# Side-chain choices for a minibinder against a hymenopteran peptidylprolyl isomerase

The target was a peptidylprolyl isomerase from Hymenoptera, or possibly one domain of it. The site was a mostly helical surface with adjoining loops, where aromatic and aliphatic side chains lay among charged ones.

Target sequence: MLLQTWKSADNIVRKDIINPGTFCKKPTECATCEVIIENINVTNASVHDLESKFNSEILNNRSKNTLTIGEANCEIDRQIERAIQMMMVSEKSLVTVDVLLEGIDNSLVIKFEITLNDVQPYKPIWEWTPEEKYSVALKYKEAGVGLFKEGRYVDAFHRFSKACKILITLEPIKDLELDKTLEKSNNVKALYRRGVAHGNLKDVEKAVADLKNAANLEPHNQTIKEQLSIYNVKLQEANQKFENMMRRMFKT

Starting minibinder, 67 residues: MSEEEKEEKRKEILKIFEKGSKKMFIEVFKKAKEEAGNYNLVLTEEDLKIVDKITNLMISWIKEAID

Structure prediction before any mutation:
């Protein structure tokens, strides 16, 4: 029950509470946050490199920063925003960001203390009017265009992606009504069988997708976990090859 | 770099973006289904049409940025 540590699902970001804040709503998209950042430490680079080489606008020479959630323009700052969205007002935390960036062989491990001094809240995205959604999406798209023209293609992709994610909320998402007790058992067997079949046909992405769904329905099933582990490794290898190609392409 | 080499590079970039964008938006749809409580994460034909539409929109923005 004591949540002194938070860790992102992909293990890129960790936050350890030093001083808890006031129980309140955590910052959401478009919220404006005032933060105090201290004691920046980084491996395999200098603190100066965070701004000058890796484009961090959050980790700069000033200790006090005002930022808006959703406006990050680089990988480091995108990960920092994830941590800020898990903070309460007046909370002070140690944040650890472990990222692999282009141009380095080893990951950067960045550690810093952050205090969330103030939040100007923003309403949740499901309360936005279509006009507000289009306005924010246009803002993100224009930022993406600017980044692309600077040759920062991966950063541009992320800004475009956020714009698209906002626009996708204007589309209906169909829900399925299921008898979860009985249907869960039958669905697990079908998903497992299909996932293994996809794997035998060398369709690693579909194999992982079906096996993940089966694992979500039966988290303690070791047979499913073993198969998922096998195909996750294969999927990671394929994704790494793709990411390396993307990095090489966007360096020019 | 010649104009021919630049144009070939642009075509390669657009193909990679298209594939990467489709892959990413499929995962976004699966995540949205999870948050809505839908444990069947298989995308419907309608979901895939939306993925294609959003992917093409992103490609058009990249083409705008190249110009």
């Amino acid at each position: 029950m004591l949540l002194q540590t938070w860790k992102s699902a992909d293990n890129i970001v960790r936050k350890d509470i030093i001083n808890p804040g006031t129980f309140c709503k955590k910052p959401t998209e478009c919220a404006t946050c005032e933060v105090i950042i201290e004691n920046i430490n980084v491996t395999n680079a200098s603190v100066h490199d965070l701004e000058s080489k890796f484009n961090s606008e959050i980790l700069n020479n000033r200790s006090k920063n005002t930022l808006t959630i959703g406006e990050a323009n680089c990988e480091i700052d995108r990960q920092i925003e994830r941590a800020i969205q898990m903070m309460m007002v007046s909370e002070k935390s140690l944040v650890t960001v472990d990222v692999l960036l282009e141009g380095i062989d080893n990951s950067l491990v960045i550690k810093f203390e952050i205090t969330l001094n103030d939040v100007q809240p923003y309403k949740p995205i499901w309360e936005w009017t279509p006009e507000e959604k289009y306005s924010v999406a246009l803002k993100y798209k224009e930022a993406g265009v600017g980044l692309f023209k600077e040759g920062r293609y991966v950063d541009a992709f992320h800004r475009f992606s956020k714009a698209c994610k906002i626009l996708i909320t204007l589309e209906p998402i169909k829900d399925l009504e299921l008898d979860k007790t009985l249907e869960k058992s039958n669905n697990v067997k079908a998903l497992y069988r299909r996932g293994v079949a996809h794997g035998n046909l060398k369709d690693v992405e579909k194999a992982v997708a079906d096996l993940k769904n089966a694992a979500n329905l039966e988290p303690h099933n070791q047979t499913i976990k073993e198969q998922l582990s096998i195909y996750n490794v294969k999927l990671q290898e394929a994704n790494q090859k793709f990411e390396n190609m993307m990095r090489r392409m966007f360096k020019t | 770099m010649s104009e021919e080499e630049k144009e070939e590079k642009r075509k390669e970039i657009l193909k990679i973006f298209e594939k990467g964008s489709k892959k990413m938006f499929i995962e976004v749809f699966k995540k949205a289904k999870e948050e809505a409580g839908n444990y069947n994460l298989v995308l419907t034909e309608e979901d895939l049409k939306i993925v294609d539409k959003i992917t093409n929109l992103m490609i058009s923005w990249i083409k705008e940025a190249i110009d």

All structures and binding changes here were computed, and none was measured. Each variant was made from the best design so far, called the baseline, and compared with it. Every replacement was in the binder.

## The binder's two helices and connecting loop

Lysine 9 to tyrosine basically pushed predicted binding nowhere. Neither the starting design nor this first-helix variant could be placed reliably on the target, so there were no trustworthy contacts to compare.

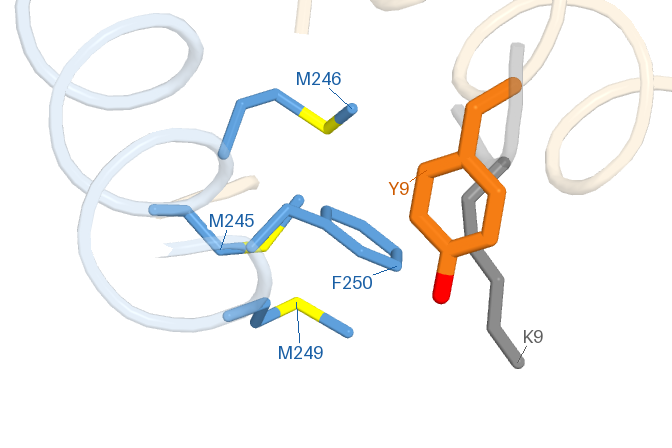
Lysine 9 to tyrosine, with the old side chain gray, the new one orange, and target Met245, Met246, Met249 and Phe250 blue. Only one of the repeated predictions is pictured each time, with dashes for its possible hydrogen bonds; the text counts only contacts that most of the models share.

With methionine 58 to tryptophan and glutamate 64 to phenylalanine, modelled binding was weaker than the baseline's. Both put large rings on the second helix, but the binding geometry remained uncertain and neither could be blamed individually.

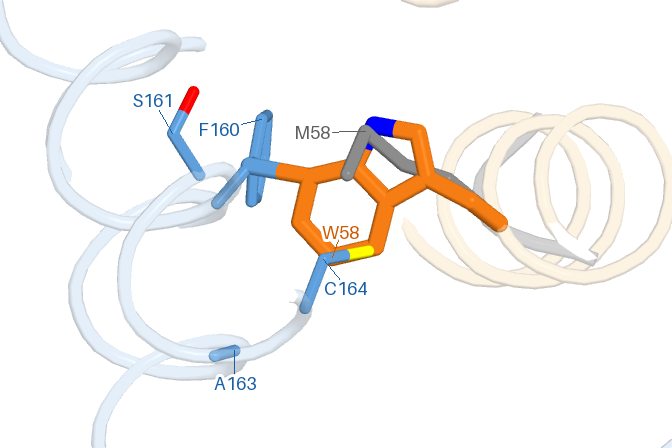
Methionine 58 to tryptophan, with target Phe160, Ser161, Ala163 and Cys164.

Methionine 58 to phenylalanine plus isoleucine 62 to valine: predicted to bind on par with the baseline. Both second-helix positions stayed hydrophobic, and the binder still had no dependable placement.

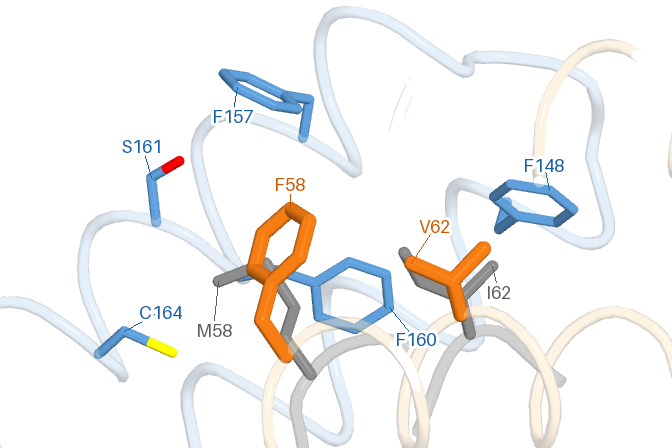
Methionine 58 to phenylalanine and isoleucine 62 to valine, with target Phe148, Phe157, Phe160, Ser161 and Cys164.

Asparagine 38 to isoleucine with leucine 41 to threonine left computed binding about where it was. One loop position became greasier and the other more polar, without settling how the binder docked. The starting design remained the baseline.

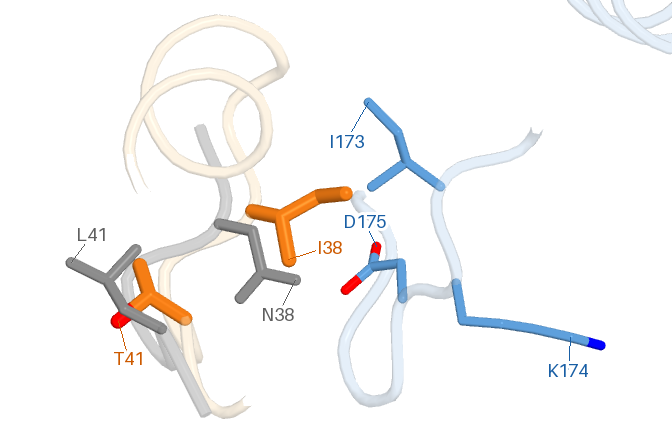
Asparagine 38 to isoleucine and leucine 41 to threonine, with target Ile173, Lys174 and Asp175.

## The target surface from Cys164 to Glu171

For the isoleucine 54 to tyrosine variant, predicted binding was far stronger than the baseline's. A well-defined complex now emerged, with the new ring on the second helix resting against target Cys164, Leu167, Ile168 and Glu171. The tyrosine also hydrogen-bonded to Glu171 and the backbone of Leu167.

Tyrosine probably suited this patch because its ring could cover nonpolar surface while its hydroxyl met polar groups, a combination isoleucine could not offer. This variant became the baseline.

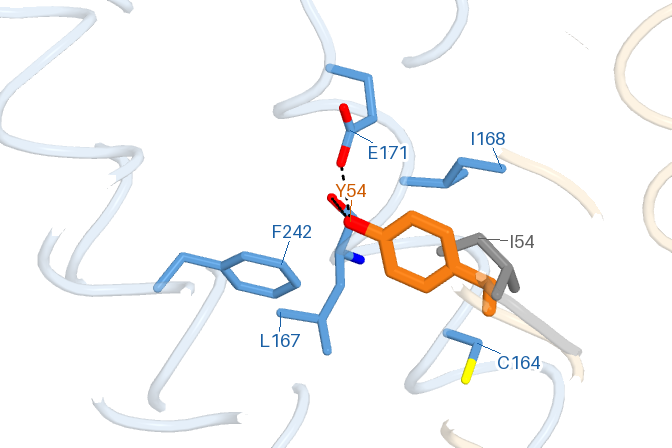
Isoleucine 54 to tyrosine, with target Cys164, Leu167, Ile168, Glu171 and Phe242.

Lysine 53 to isoleucine plus leucine 57 to tyrosine: expected to be a far poorer binder than the baseline. On the second helix, Lys53 had formed a salt bridge with target Glu171, whereas isoleucine found no consistent partner. Binder Leu57 had packed against target Cys164, which the tyrosine only grazed.

The binder shifted, its Met24 trading target Lys165 for Phe157 and its Ile50 leaving target Ile168. Losing the charge pair plausibly hurt, though the replacements were not tested separately.

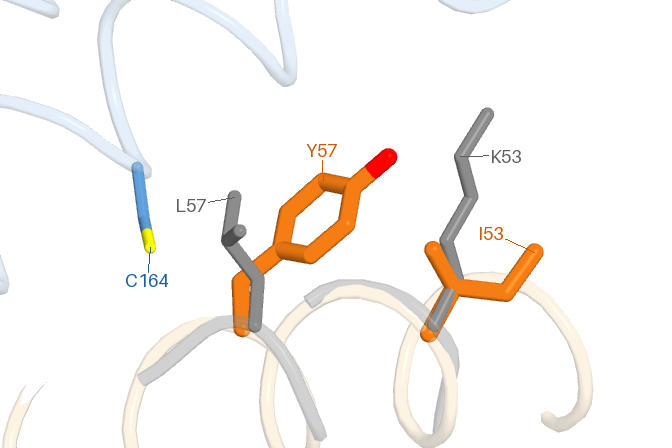
Leucine 57 to tyrosine and lysine 53 to isoleucine, with target Cys164.

Tyrosine 54 to glutamate pushed predicted binding sharply downward. Without the ring's packing and hydrogen bonds, the binder again lacked a reliable position. Glutamate presumably covered the nonpolar patch poorly and may have been repelled by target Glu171. The tyrosine stayed.

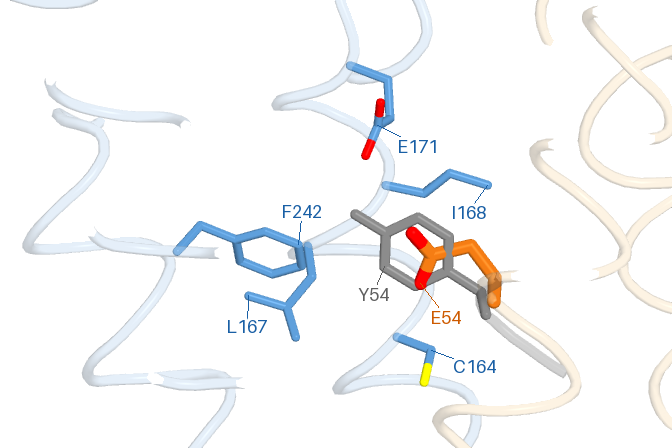
Tyrosine 54 to glutamate, overlaid on the baseline's pose, with target Cys164, Leu167, Ile168 and Glu171.

## Around target Phe148

The isoleucine 66 to methionine variant had stronger computed binding than the baseline. Near the end of the second helix, both side chains lay against target Phe148, so the contacts did not explain the gain. The longer, unbranched methionine may simply have fitted the ring better. It was carried forward.

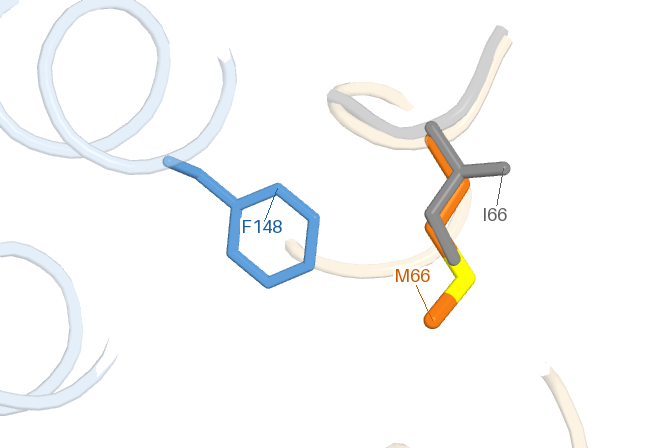
Isoleucine 66 to methionine, with target Phe148.

Phenylalanine 25 to isoleucine plus alanine 65 to aspartate: predicted to be a poorer binder than the baseline. Position 25, on the first helix, still met target Cys164. On the second helix, Ala65 had touched target Val145 and Phe148, but aspartate kept only Val145.

As the binder moved, its Ile50 left target Ile168, its Leu57 left target Cys164, and its Glu64 lost a salt bridge to target Lys141. Either removing the ring or placing a charge against nonpolar surface could have been responsible.

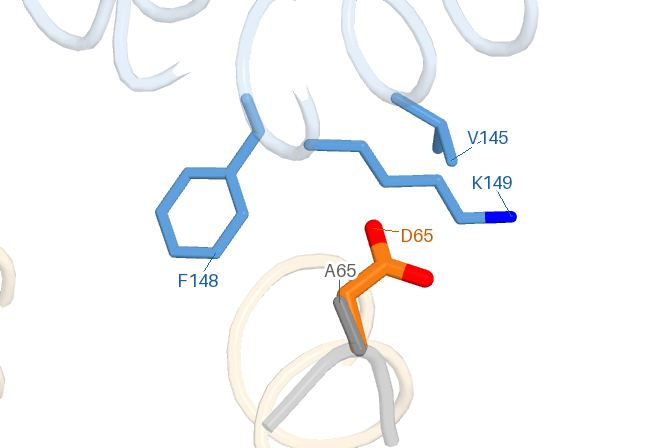
Alanine 65 to aspartate, with target Val145, Phe148 and Lys149.

Phenylalanine 17 to leucine with alanine 65 to leucine drove modelled binding steeply down. First-helix Phe17 had nestled among target Phe148, Tyr153 and Phe157. Its replacement kept only Phe157 of that aromatic cluster and met target Met246 and Phe250 instead. Binder Leu65 added target Phe160 to alanine's partners.

The binder also repositioned, separating its Phe29, Leu57 and Trp61 from target Ile173, Cys164 and Leu167, respectively. The new hydrophobic contacts apparently did not repay those losses, although each replacement's share was unknown.

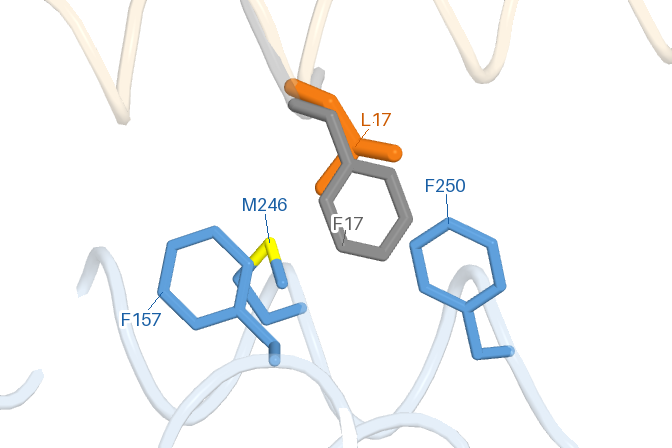
Phenylalanine 17 to leucine, with target Phe157, Met246 and Phe250.

## Along the target helix from Phe157 to Ile168

With phenylalanine 25 to aspartate, predicted binding was far weaker than the baseline's. The ring had rested on target Cys164, while aspartate only brushed Cys164 and Ile168. The binder shifted, and its Ile50 and Leu57 again lost their packing on target Ile168 and Cys164. A short carboxylate was probably costly to strip of water here and offered little packing in return.

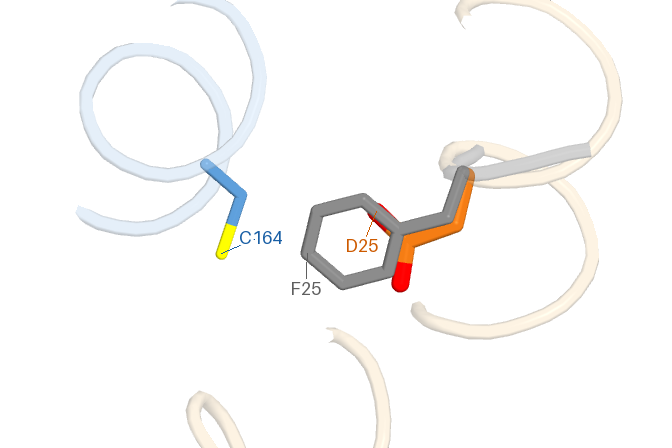
Phenylalanine 25 to aspartate, with target Cys164.

Tryptophan 61 to glutamate plus isoleucine 62 to leucine: expected to bind far more poorly than the baseline. From the second helix, Trp61 had spanned target Lys141, Phe160, Ala163, Cys164 and Leu167, while binder Ile62 met target Phe148 and Phe160. The variant had no credible docking arrangement. Exchanging the broad indole for a charge seemed the likelier cause, but it was not isolated.

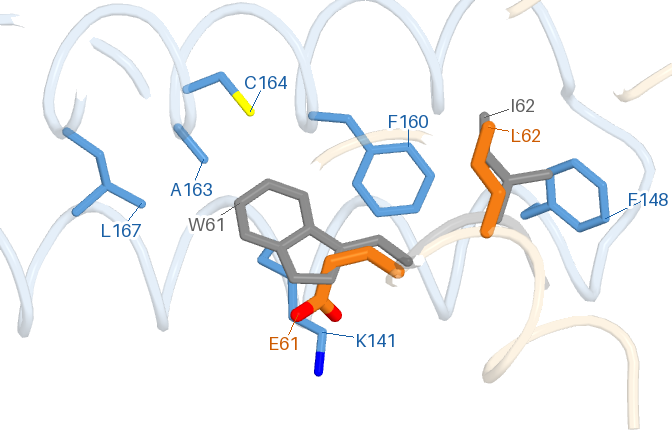
Tryptophan 61 to glutamate and isoleucine 62 to leucine, overlaid on the baseline's pose, with target Lys141, Phe148, Phe160, Ala163, Cys164 and Leu167.

Glycine 20 to isoleucine with isoleucine 62 to valine pushed predicted binding upward. First-helix Gly20 had scarcely reached target Phe157, whereas isoleucine packed against Phe157, Met246 and Phe250. The smaller binder Val62 retained target Phe148 and Phe160. In the adjusted pose, binder Ile13 gained target Tyr153, while binder Leu57 and Met58 left target Cys164.

Filling the space beside glycine was a plausible benefit, as was removing a residue that tends to destabilize helices, but the valine may also have contributed. Both replacements entered the baseline.

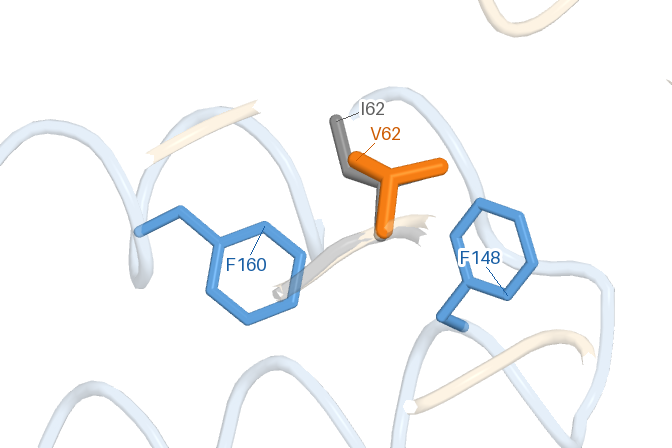
Isoleucine 62 to valine, with target Phe148 and Phe160.

For tyrosine 54 to leucine, computed binding was weaker than the baseline's. Of the tyrosine's target partners, leucine retained only Ile168, and the hydrogen bonds disappeared. The binder moved, taking its Met24 and Val28 off target Lys165 and its Phe29 off target Ile173. Together with the isoleucine and glutamate results, this suggested that neither an aliphatic nor an acidic side chain could stand in for a ring with a hydrogen-bonding tip.

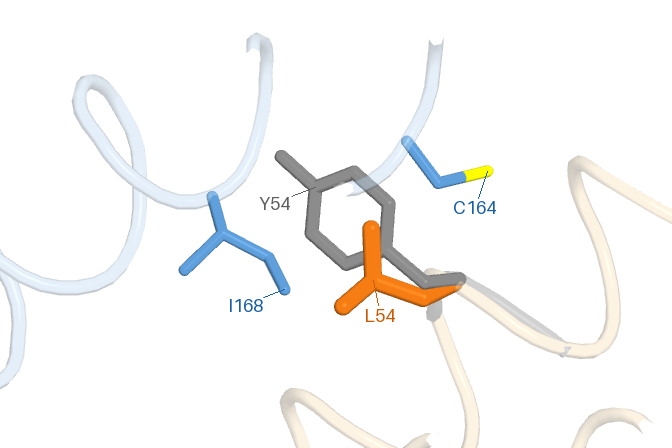
Tyrosine 54 to leucine, with target Cys164 and Ile168.

## Along the binder's first helix

Serine 21 to tyrosine: predicted to be a far poorer binder than the baseline. Serine had only skimmed target Phe157, and tyrosine packed against it, but the pose changed. Binder Ile13 lost target Phe148 and Tyr153, and binder Phe17 also lost Tyr153. Instead, binder Ile13, Phe17 and Ile20 picked up target Phe250, Met246 and Phe242, respectively. The added bulk seemed to lever the helix away from part of the aromatic cluster.

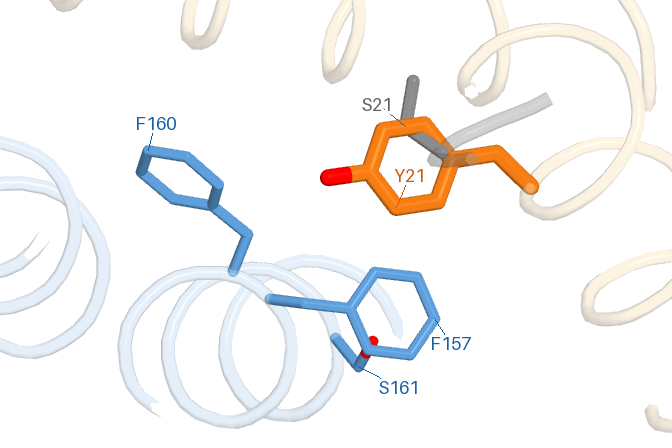
Serine 21 to tyrosine, with target Phe157, Phe160 and Ser161.

Glutamate 34 to isoleucine left modelled binding basically unchanged. Isoleucine settled against target His198 and Leu201, which glutamate had hardly reached. With the accompanying shift, binder Ile16, Phe17 and Lys31 gained target Met249, Phe250 and Asp203, respectively, while binder Ala32 and Ile50 lost target Thr181 and Ile173. Gains and losses may have cancelled, and the replacement was not kept.

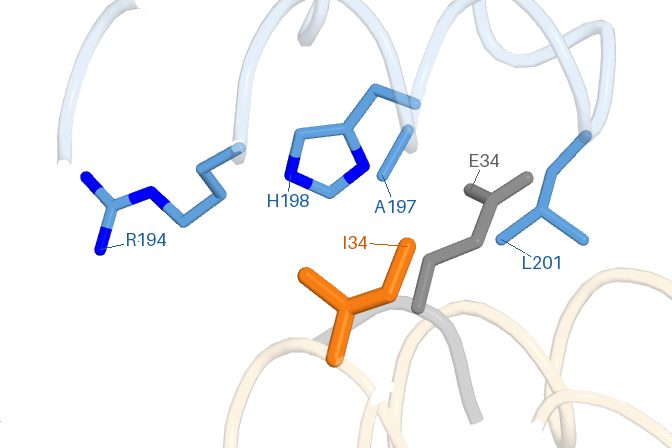
Glutamate 34 to isoleucine, with target Arg194, Ala197, His198 and Leu201.

With isoleucine 16 to valine, predicted binding was on par with the baseline's. The pose moved, but neither side chain held a lasting target contact, which probably made the trim unimportant. The baseline stood.

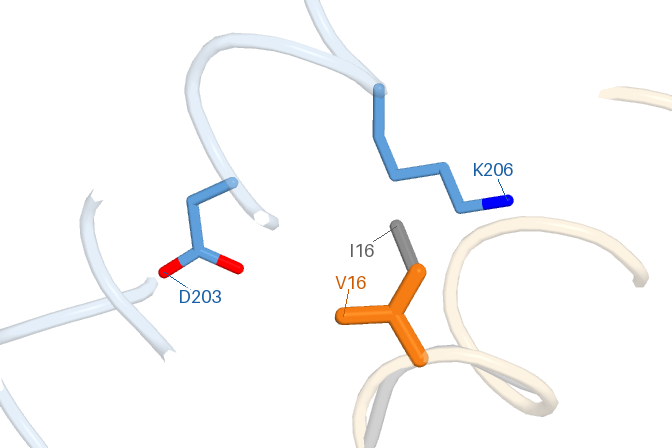
Isoleucine 16 to valine, with target Asp203 and Lys206.

## The whole interface

The best design combined glycine 20 to isoleucine, isoleucine 54 to tyrosine, isoleucine 62 to valine and isoleucine 66 to methionine. Its predicted binding was far stronger than the starting design's, and its interface was modelled with confidence.

Final sequence: MSEEEKEEKRKEILKIFEKISKKMFIEVFKKAKEEAGNYNLVLTEEDLKIVDKYTNLMISWVKEAMD

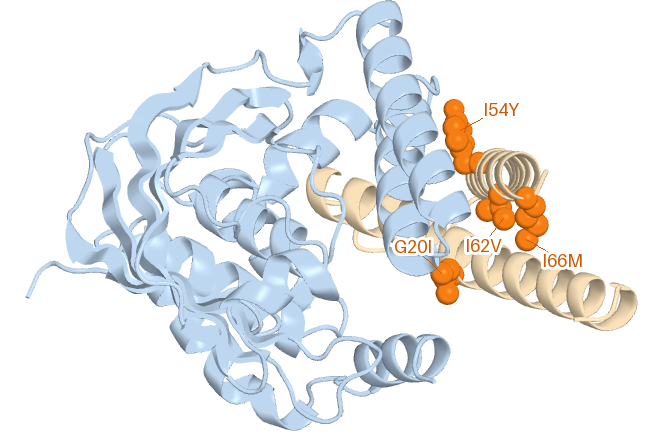
The whole final complex, with the target pale blue, the binder pale orange and side chains that differ from the start as orange spheres.

The predictions favored a broad hydrophobic face across both binder helices. The clearest preferences were tyrosine at 54, for packing and hydrogen bonds around target Leu167 and Glu171, phenylalanine at 25 against target Cys164, and methionine at 66 against target Phe148.

Paired replacements gave less direct support to aromatic Phe17 and Trp61, aliphatic Ile20 and Val62, and small Ala65 in the binder. Its Lys53 and Glu64 supplied salt bridges to target Glu171 and Lys141.

The predictions argued against acidic side chains on the binder's hydrophobic face, aliphatic substitutes at 54 and a bulky ring at 21. Extra packing at one position was not enough when it came at the cost of important contacts elsewhere.